Side-chain changes in a minibinder against a Corynebacterium DUF306 protein

The target is a DUF306 domain-containing protein from Corynebacterium: MKRALLLAPVMLLAACSSPQQWHVVGVYTDPEAPVARNTGGASVTFSGSSFSGTTGCAEVSGEFEGDDTVRLHDVTVGDPGDCAGWGRHIHDQLVPLLHDDTEFTVTRPTDTDLVLTLLSDAVDAPAVKLRTW

The starting design is a minibinder of 74 residues: QPNYPREKLSRIDILIYFFDEIEELAAETGRSVEELEREFLRFVREELGPPERYEMSYEELSELFERFARRVRQ

A model of the two together, with the target as the first chain:
């Protein structure tokens, strides 16, 4: 067993196997309001069929299934505590989307952008834009 | 692999597709992002008609935004 080979694969695996963090960069849940930008650090990491992350105020985790349309299950949202201000506003907009059986249409405008649009009959369905870097 | 939408797009999908371009246009013109977003949503409704799900190619989307941007710059 060559130790140099182990070090090289570990460095590559750390870069490739570390789940990419996707940052929430836009939230649009009210058709009468602009996209909420500057989202207070909300983010998510995907690992297999699992996700974990934060609303900026609370921890969030769960499972999903699908690819062009995903459905959530086993969703847990933690207590936001004393979170307030813009961060709490963003958290409050995300929470209605973070429950069991929520379905999204998934759009990938680029390799580093992801848009999740609530699957519904509404003309202006809520959407969340995420970006990784 | 193509990441552009193949499904019908809502007005909101179109707005968010141009998320960065709206910020750039705002910076270029001195307008607020919020103002441009409201104007773009109105523009989409005016150009495409009733708020339905739209089937649009990437070229059609780009042309739509370029027309909007040209109006804002004038």

The site on the target combines strand residues, including Val25, Tyr28, Asp113, Val115, Lys129 and Arg131, with loop residues at Pro31 to Val35, Arg37 and Ala122 to Ala125. The binder meets it with its first two helices and nearby loops. All structures and binding outcomes described here come from computation, and none has been measured. Each design is made from, and compared with, the best one so far, called the reference.

What does Ile12Asp do in the binder's first helix? It ranks far worse. Ile12 rests against the target's Tyr28 and Asp124, whereas with aspartate the binder cannot be placed reliably. A likely reason is that a negative charge sits poorly beside an aromatic ring and another acid. The starting design remains the reference.

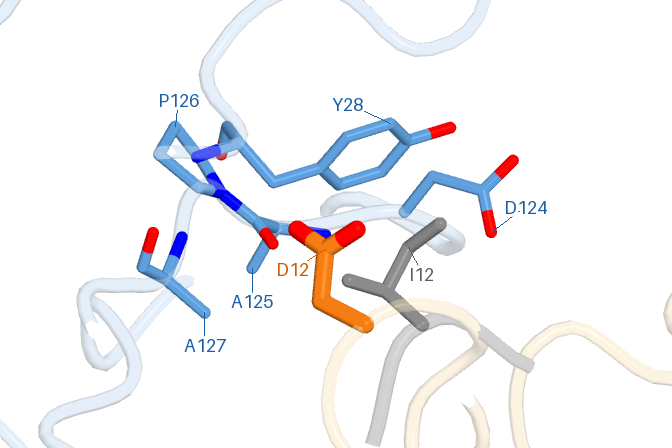
Ile12Asp is overlaid on the reference pose near target Tyr28 and Asp124, with the old side chain gray, the new one orange and target residues blue. Each close-up shows one of several predicted models, with close polar atoms joined by dashes; the description keeps to bonds found in a majority of the models.

How does Glu37Asp, in the second helix, fare? It brings a large predicted gain and becomes the reference. Like the glutamate, binder Asp37 lies against target Val35 and forms a salt bridge with target Arg37, although the hydrogen bond to the Val35 backbone is gone. Elsewhere, binder Phe19 reaches target Arg131, while binder Asp13 loses its hydrogen bond to target Thr117. The shorter acid may hold the charge pair with less flexibility, but these mixed contacts do not clearly explain so large a gain.

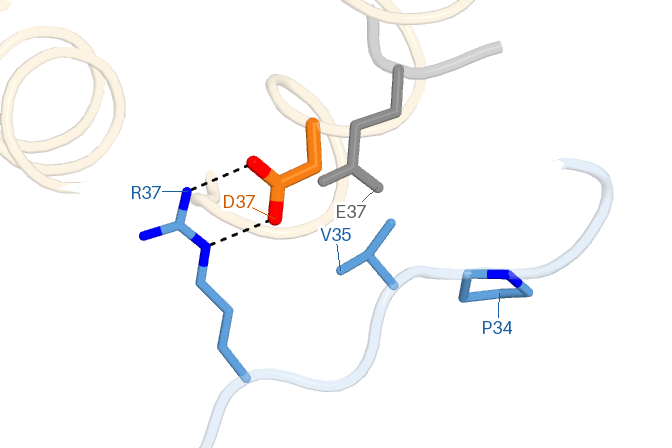
Glu37Asp is shown beside target Pro34, Val35 and Arg37.

What follows when Glu23Arg reverses a charge in the first helix? The design ranks worse and is set aside. Glu23 pairs with target Arg37, while an arginine here brings positive charge close to both Arg37 and Arg131 of the target. Attraction presumably gives way to repulsion.

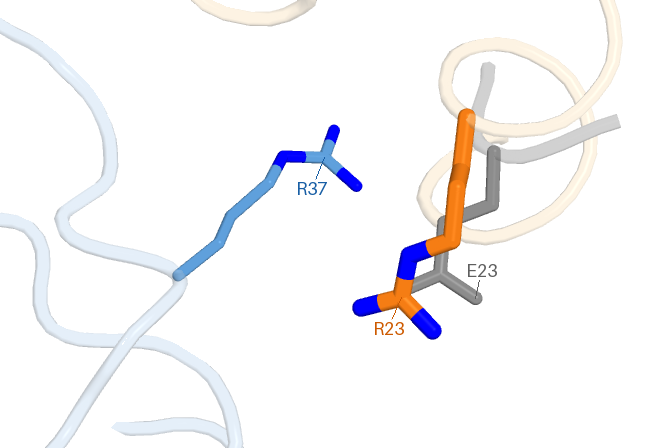
Glu23Arg is shown with target Arg37.

Does Ser10Ala, in the loop before the first helix, make a difference? It is predicted to be very damaging, so serine stays. Ser10 only grazes target Val123 and Asp124, and alanine has no consistent partner. The binder also shifts, and its Ile12 loses contact with target Pro31 and Asp124. Serine hydroxyls often stabilize the start of a helix, so this one may matter more for local shape than for direct contact.

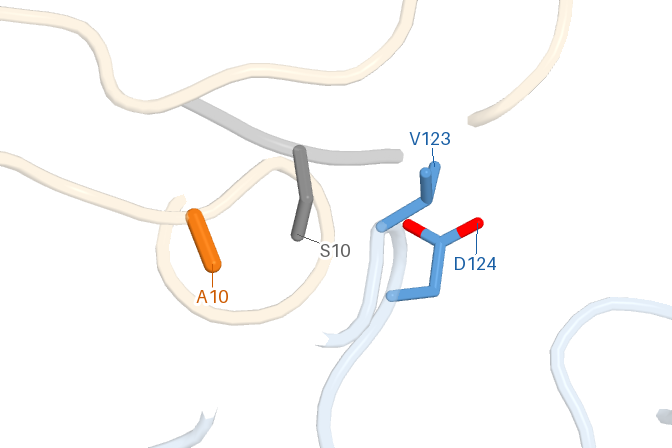
Ser10Ala appears next to target Val123 and Asp124.

What is the effect of Asp20Asn in the first helix? The result is a large predicted loss, and the change is dropped. Asp20 forms a salt bridge with target Arg131, and with asparagine no dependable bound arrangement emerges. Since the two side chains are nearly the same size, the missing negative charge is the probable cause.

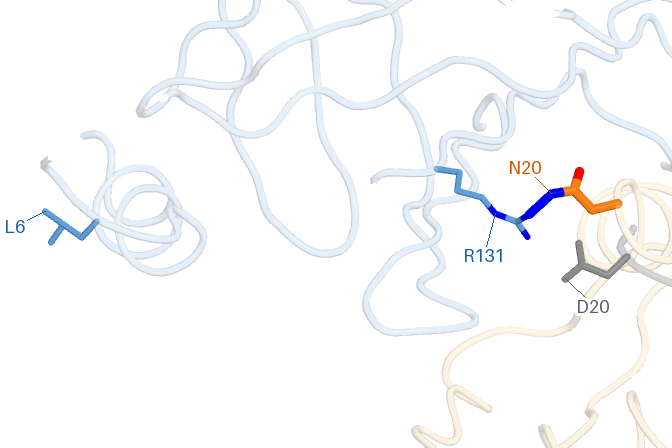
Asp20Asn is drawn with target Leu6 and Arg131.

How does the second helix take Asp37Leu? This design ranks far worse, and Asp37 is retained. Leucine touches target Pro34 in place of Val35 and cannot form the salt bridge with target Arg37. The binder moves, and its Phe19 also loses its packing and backbone hydrogen bond with that arginine. The acid at binder position 37 thus seems to help position the first helix as well as its own.

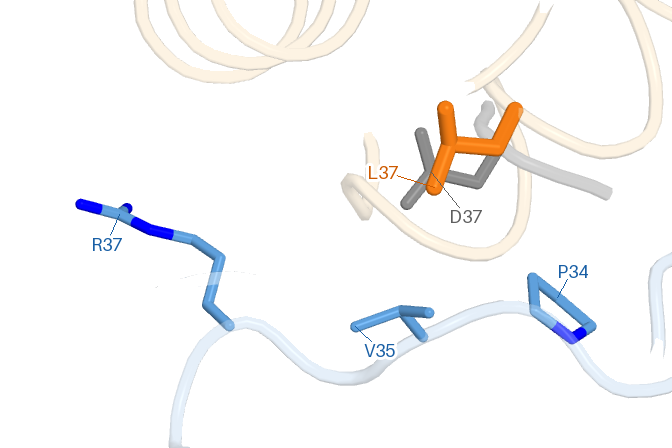
Asp37Leu is shown among target Pro34, Val35 and Arg37.

What happens with Phe19Gly in the first helix? A large predicted loss leaves the reference as it is. Phe19 lies against target Val25, Arg37, Lys129 and Arg131, with a backbone hydrogen bond to Arg37, while the glycine design has no trustworthy placement. The long stems of lysine and arginine offer a ring nonpolar surface. Glycine probably forfeits that packing and may also loosen the helix.

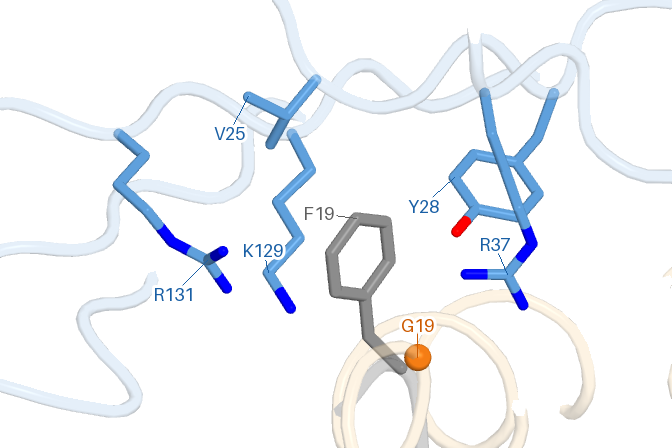
Phe19Gly is shown with target Val25, Tyr28, Arg37, Lys129 and Arg131.

Where does Ile12Phe + Glu34Gln rank? It ranks better, and both changes are carried forward. Phe12 keeps the isoleucine's contacts with target Tyr28, Pro31 and Asp124 and extends to Thr29, Asp30 and Ala125. In the second helix, Glu34 only brushes target Val35 and Arg37, and Gln34 only brushes Val35. The ring's broader reach is a plausible explanation, but neither change is tested alone, so the credit belongs to the pair.

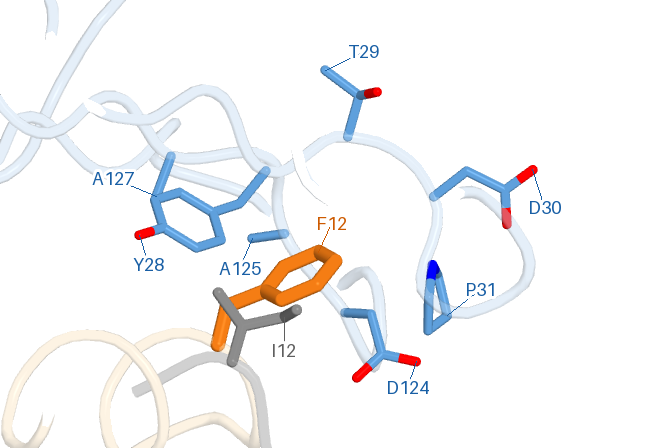
Ile12Phe is shown against target Tyr28 to Pro31, Asp124 and Ala125.

What comes of Phe12Leu + Val33Ile? The pair is predicted to be strongly damaging and is not kept. Leu12 retains target Tyr28, Pro31 and Asp124 but gives up Thr29, Asp30 and Ala125. In the second helix, Ile33 leans on target Arg37 just as valine does. Leucine may fit its spot poorly, or the extra bulk at position 33 may crowd the arginine, and this design cannot separate the two.

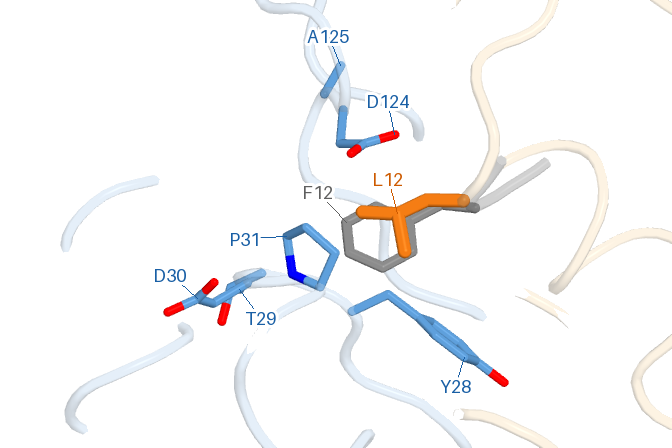
Phe12Leu appears with target Tyr28 to Pro31, Asp124 and Ala125.

How does Phe12Thr compare with the reference? It gives a predicted gain and becomes the new reference. Threonine gives up most of the ring's contacts but stays against target Tyr28 and adds a backbone hydrogen bond to target Asp124. As the binder resettles, its Ser10 packs against Asp124 and its Arg11 gains a backbone hydrogen bond to the same residue. A small polar side chain may let the start of the helix, where backbone NH groups are free, approach this acid. That apparently outweighs bringing binder Asp20 near the like charge of target Asp113.

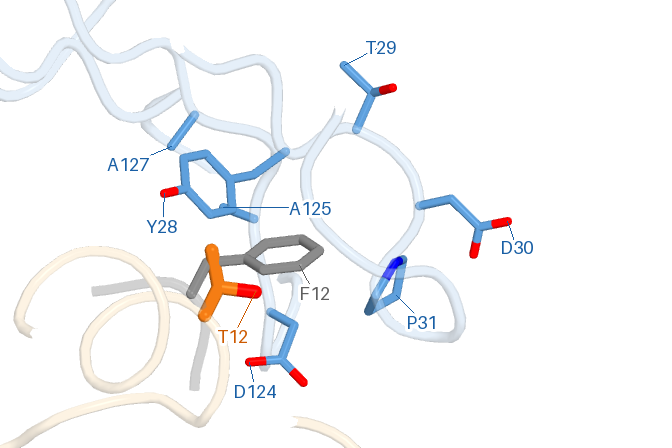
Phe12Thr is drawn beside target Tyr28, Pro31, Asp124 and their neighbors.

What does Ile16Gln + Phe19Arg do to the first helix's fit? The design ranks far worse and is discarded. In the reference, Ile16 covers target Tyr28 and Val115, and Phe19 meets target Val25, Arg37 and Lys129. With both replaced, the binder's position becomes uncertain. Putting polar groups in this hydrophobic patch probably disrupts it, though the pair does not reveal each change's share.

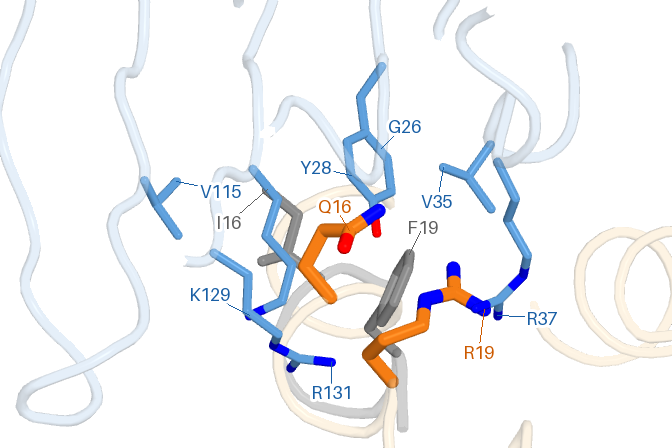
Ile16Gln + Phe19Arg is overlaid on the reference pose near target Tyr28, Arg37, Val115, Lys129 and Arg131.

And what of Phe19Arg alone? It too is a large predicted loss, so Phe19 stays. The ring's packing against target Val25, Arg37 and Lys129 gives way to no reliable arrangement, showing that this change is damaging by itself. An arginine here would face the target's Arg37, Lys129 and Arg131, which likely adds repulsion to the lost packing.

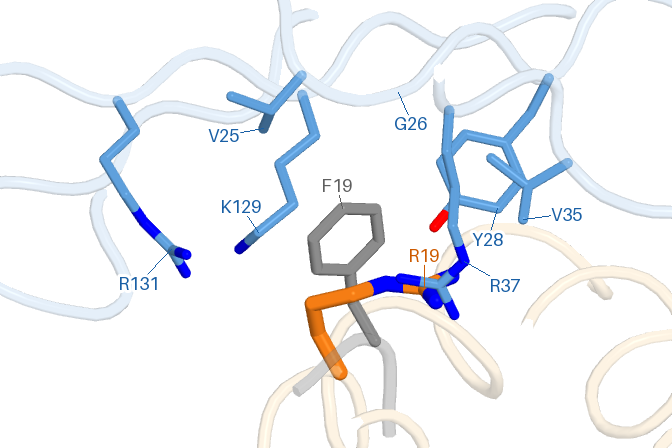
Phe19Arg is overlaid on the reference pose among target Val25, Arg37, Lys129 and Arg131.

How does Phe19Tyr + Pro51Ala turn out? It ranks far worse, and neither change is kept. Phe19 is well packed in the reference, while Pro51, in a binder loop, just skims target Val123 and Asp124. The altered binder finds no convincing seat. Tyrosine's hydroxyl may be hard to accommodate, or losing proline may relax the loop, and either could be responsible.

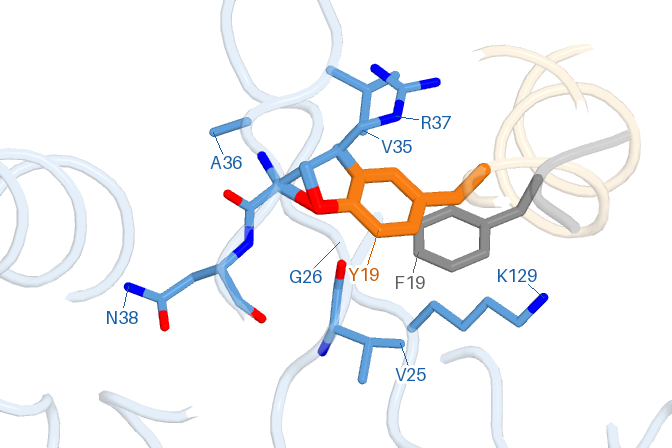
Phe19Tyr is shown with target Val25, Gly26, Val35 to Asn38 and Lys129.

What happens when Glu23Gln swaps an acid for its amide? The change is predicted to be damaging, and Glu23 remains. The salt bridge with target Arg37 dwindles to a glancing contact. Together with the arginine design at this position, this suggests that the negative charge is what makes Glu23 useful.

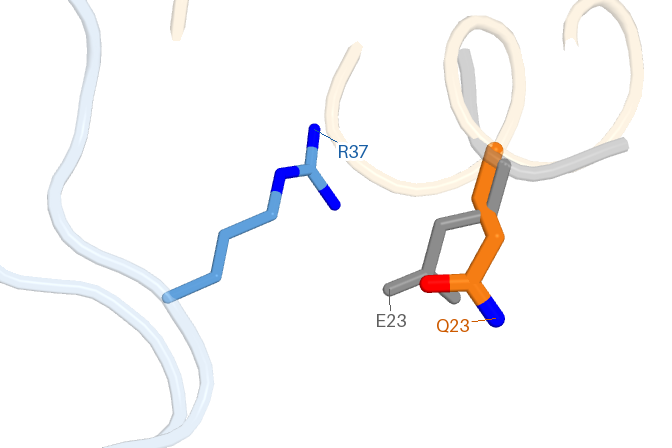
Glu23Gln appears beside target Arg37.

Where does Thr12Met leave the binder? It ranks far worse, so threonine is kept. Methionine still touches target Tyr28, but the binder shifts and the backbone hydrogen bonds from its positions 11 and 12 to target Asp124 disappear. Binder Leu41 also leaves target Ala33 and Pro34. The longer side chain plausibly prevents the close approach that threonine allows.

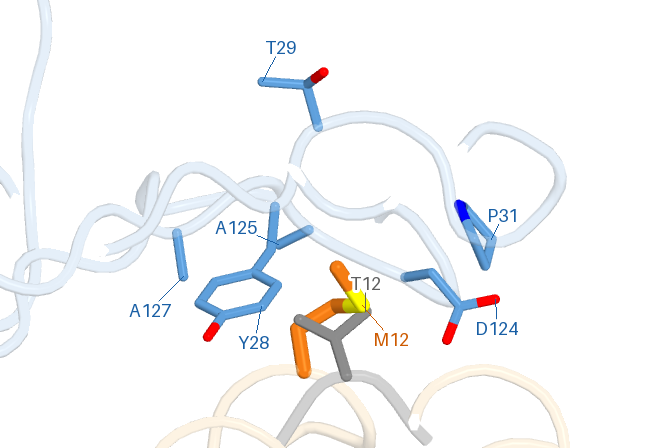
Thr12Met is shown near target Tyr28, Pro31, Asp124 and Ala127.

What is predicted for Ile16Arg in the first helix? It brings a large loss, and the reference stands. Isoleucine fits against target Tyr28 and Val115, whereas the arginine design has no well-defined position on the target. A long, charged side chain probably suits this nonpolar strand surface poorly, especially with target Lys129 nearby.

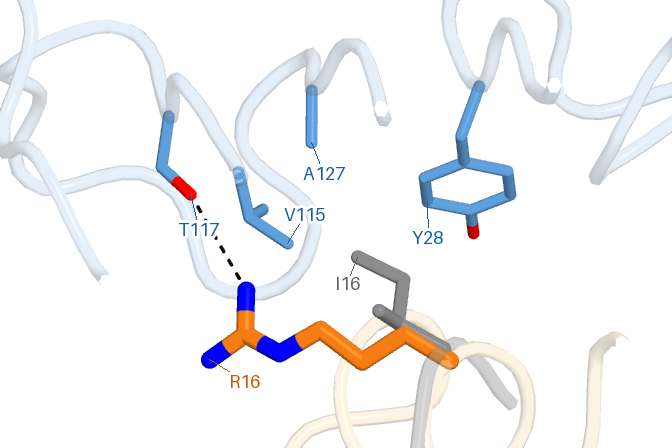
Ile16Arg is overlaid on the reference pose with target Tyr28, Val115, Thr117 and Ala127.

Does Arg53Tyr, in a binder loop, alter the ranking? The design ranks far worse, and Arg53 is retained. Arginine donates a hydrogen bond to the backbone of target Ala122, while tyrosine makes only faint contact with target Val123. Binder Thr12 also loses its backbone bond to target Asp124, and binder Leu41 its contact with target Pro34. Arg53 may therefore help secure the target loop that the first helix engages.

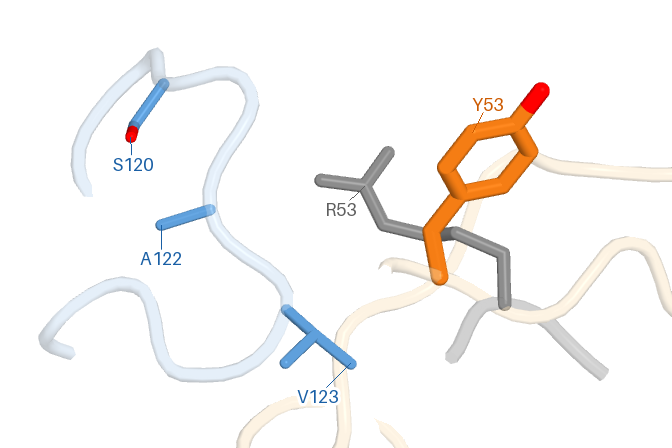
Arg53Tyr is drawn with target Ser120, Ala122 and Val123.

What does Arg11Tyr do at the start of the first helix? It is predicted to be highly damaging and is not adopted. Arg11 forms salt bridges with target Glu32 and Asp124, plus a backbone hydrogen bond to Asp124. Tyrosine is left with a backbone-to-backbone hydrogen bond to target Val123, which seems a poor substitute for a positive charge between acidic loops.

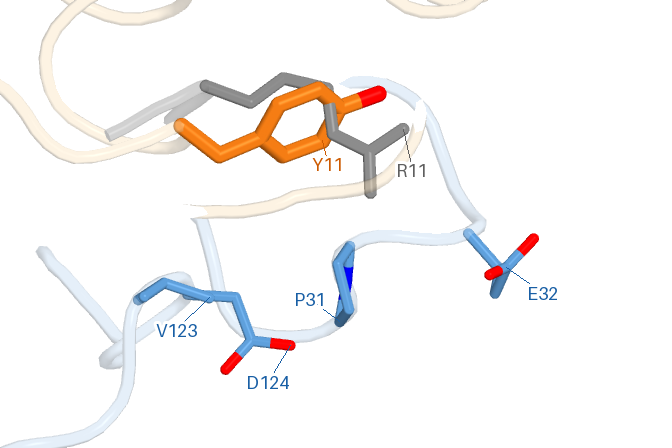
Arg11Tyr appears among target Pro31, Glu32, Val123 and Asp124.

How does Ile16Glu + Glu23Asp fare? It produces a large predicted loss, leaving the reference unchanged. Glu16 keeps contact with target Val115 and gains a salt bridge with target Lys129, but loses target Tyr28. Asp23 preserves the salt bridge with target Arg37 and also lies against it. The binder shifts, and its Thr12 no longer bonds to target Asp124. The new charge pair may not repay the loss of nonpolar packing at position 16, although the shorter acid at 23 could contribute.

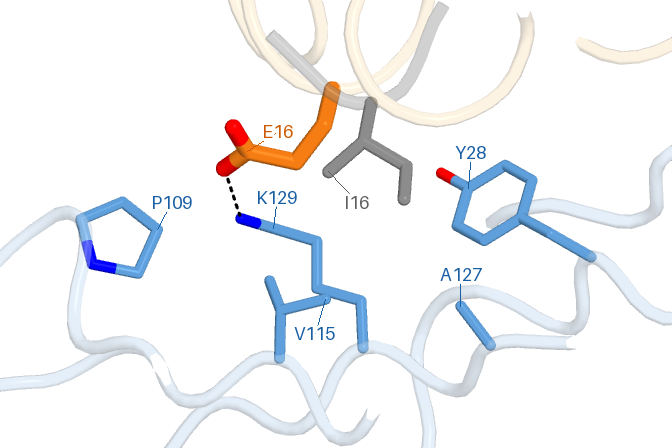
Ile16Glu is shown with target Tyr28, Val115, Ala127 and Lys129.

The best design overall carries Ile12Thr + Glu34Gln + Glu37Asp, ranks far better than the start and has a confidently predicted interface: QPNYPREKLSRTDILIYFFDEIEELAAETGRSVQELDREFLRFVREELGPPERYEMSYEELSELFERFARRVRQ

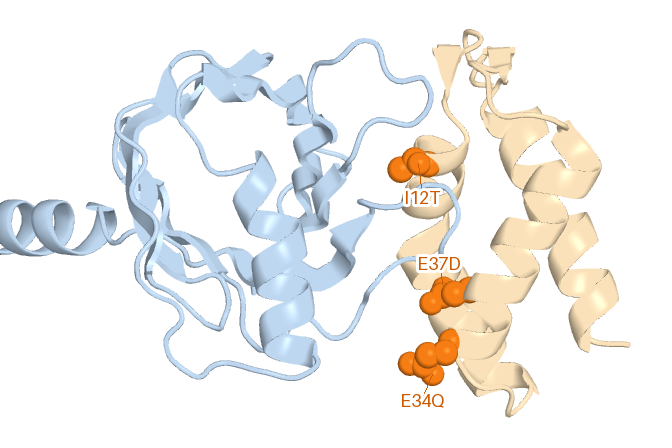
The whole final complex is shown with the target pale blue, the binder pale orange and the side chains that differ from the start as orange spheres.

Against this target, the predictions favor a hydrophobic center on the binder's first helix, with Ile16 over target Tyr28 and Val115, and Phe19 against target Val25, Arg37 and Lys129. Beside it they favor acids facing the target's arginines: binder Asp20 for Arg131, and binder Glu23 and Asp37 for Arg37. At binder position 37, aspartate ranks well above both glutamate and leucine.

Near target Asp124, the predictions favor a close fit at the start of the first helix, with serine at binder position 10, a positive arginine at 11 and a compact threonine at 12, supported by binder Arg53 bonding to the backbone of target Ala122. Binder Leu15 and Leu41 add packing, and binder Arg45 pairs with target Glu32, but these positions are not varied, and the value of binder Gln34 alone is unknown.

The predictions disfavor arginine at binder positions 16, 19 and 23, glycine at 19, neutral replacements for the acids at 20, 23 and 37, aspartate or methionine at 12, alanine at 10, and tyrosine in place of the arginines at 11 and 53.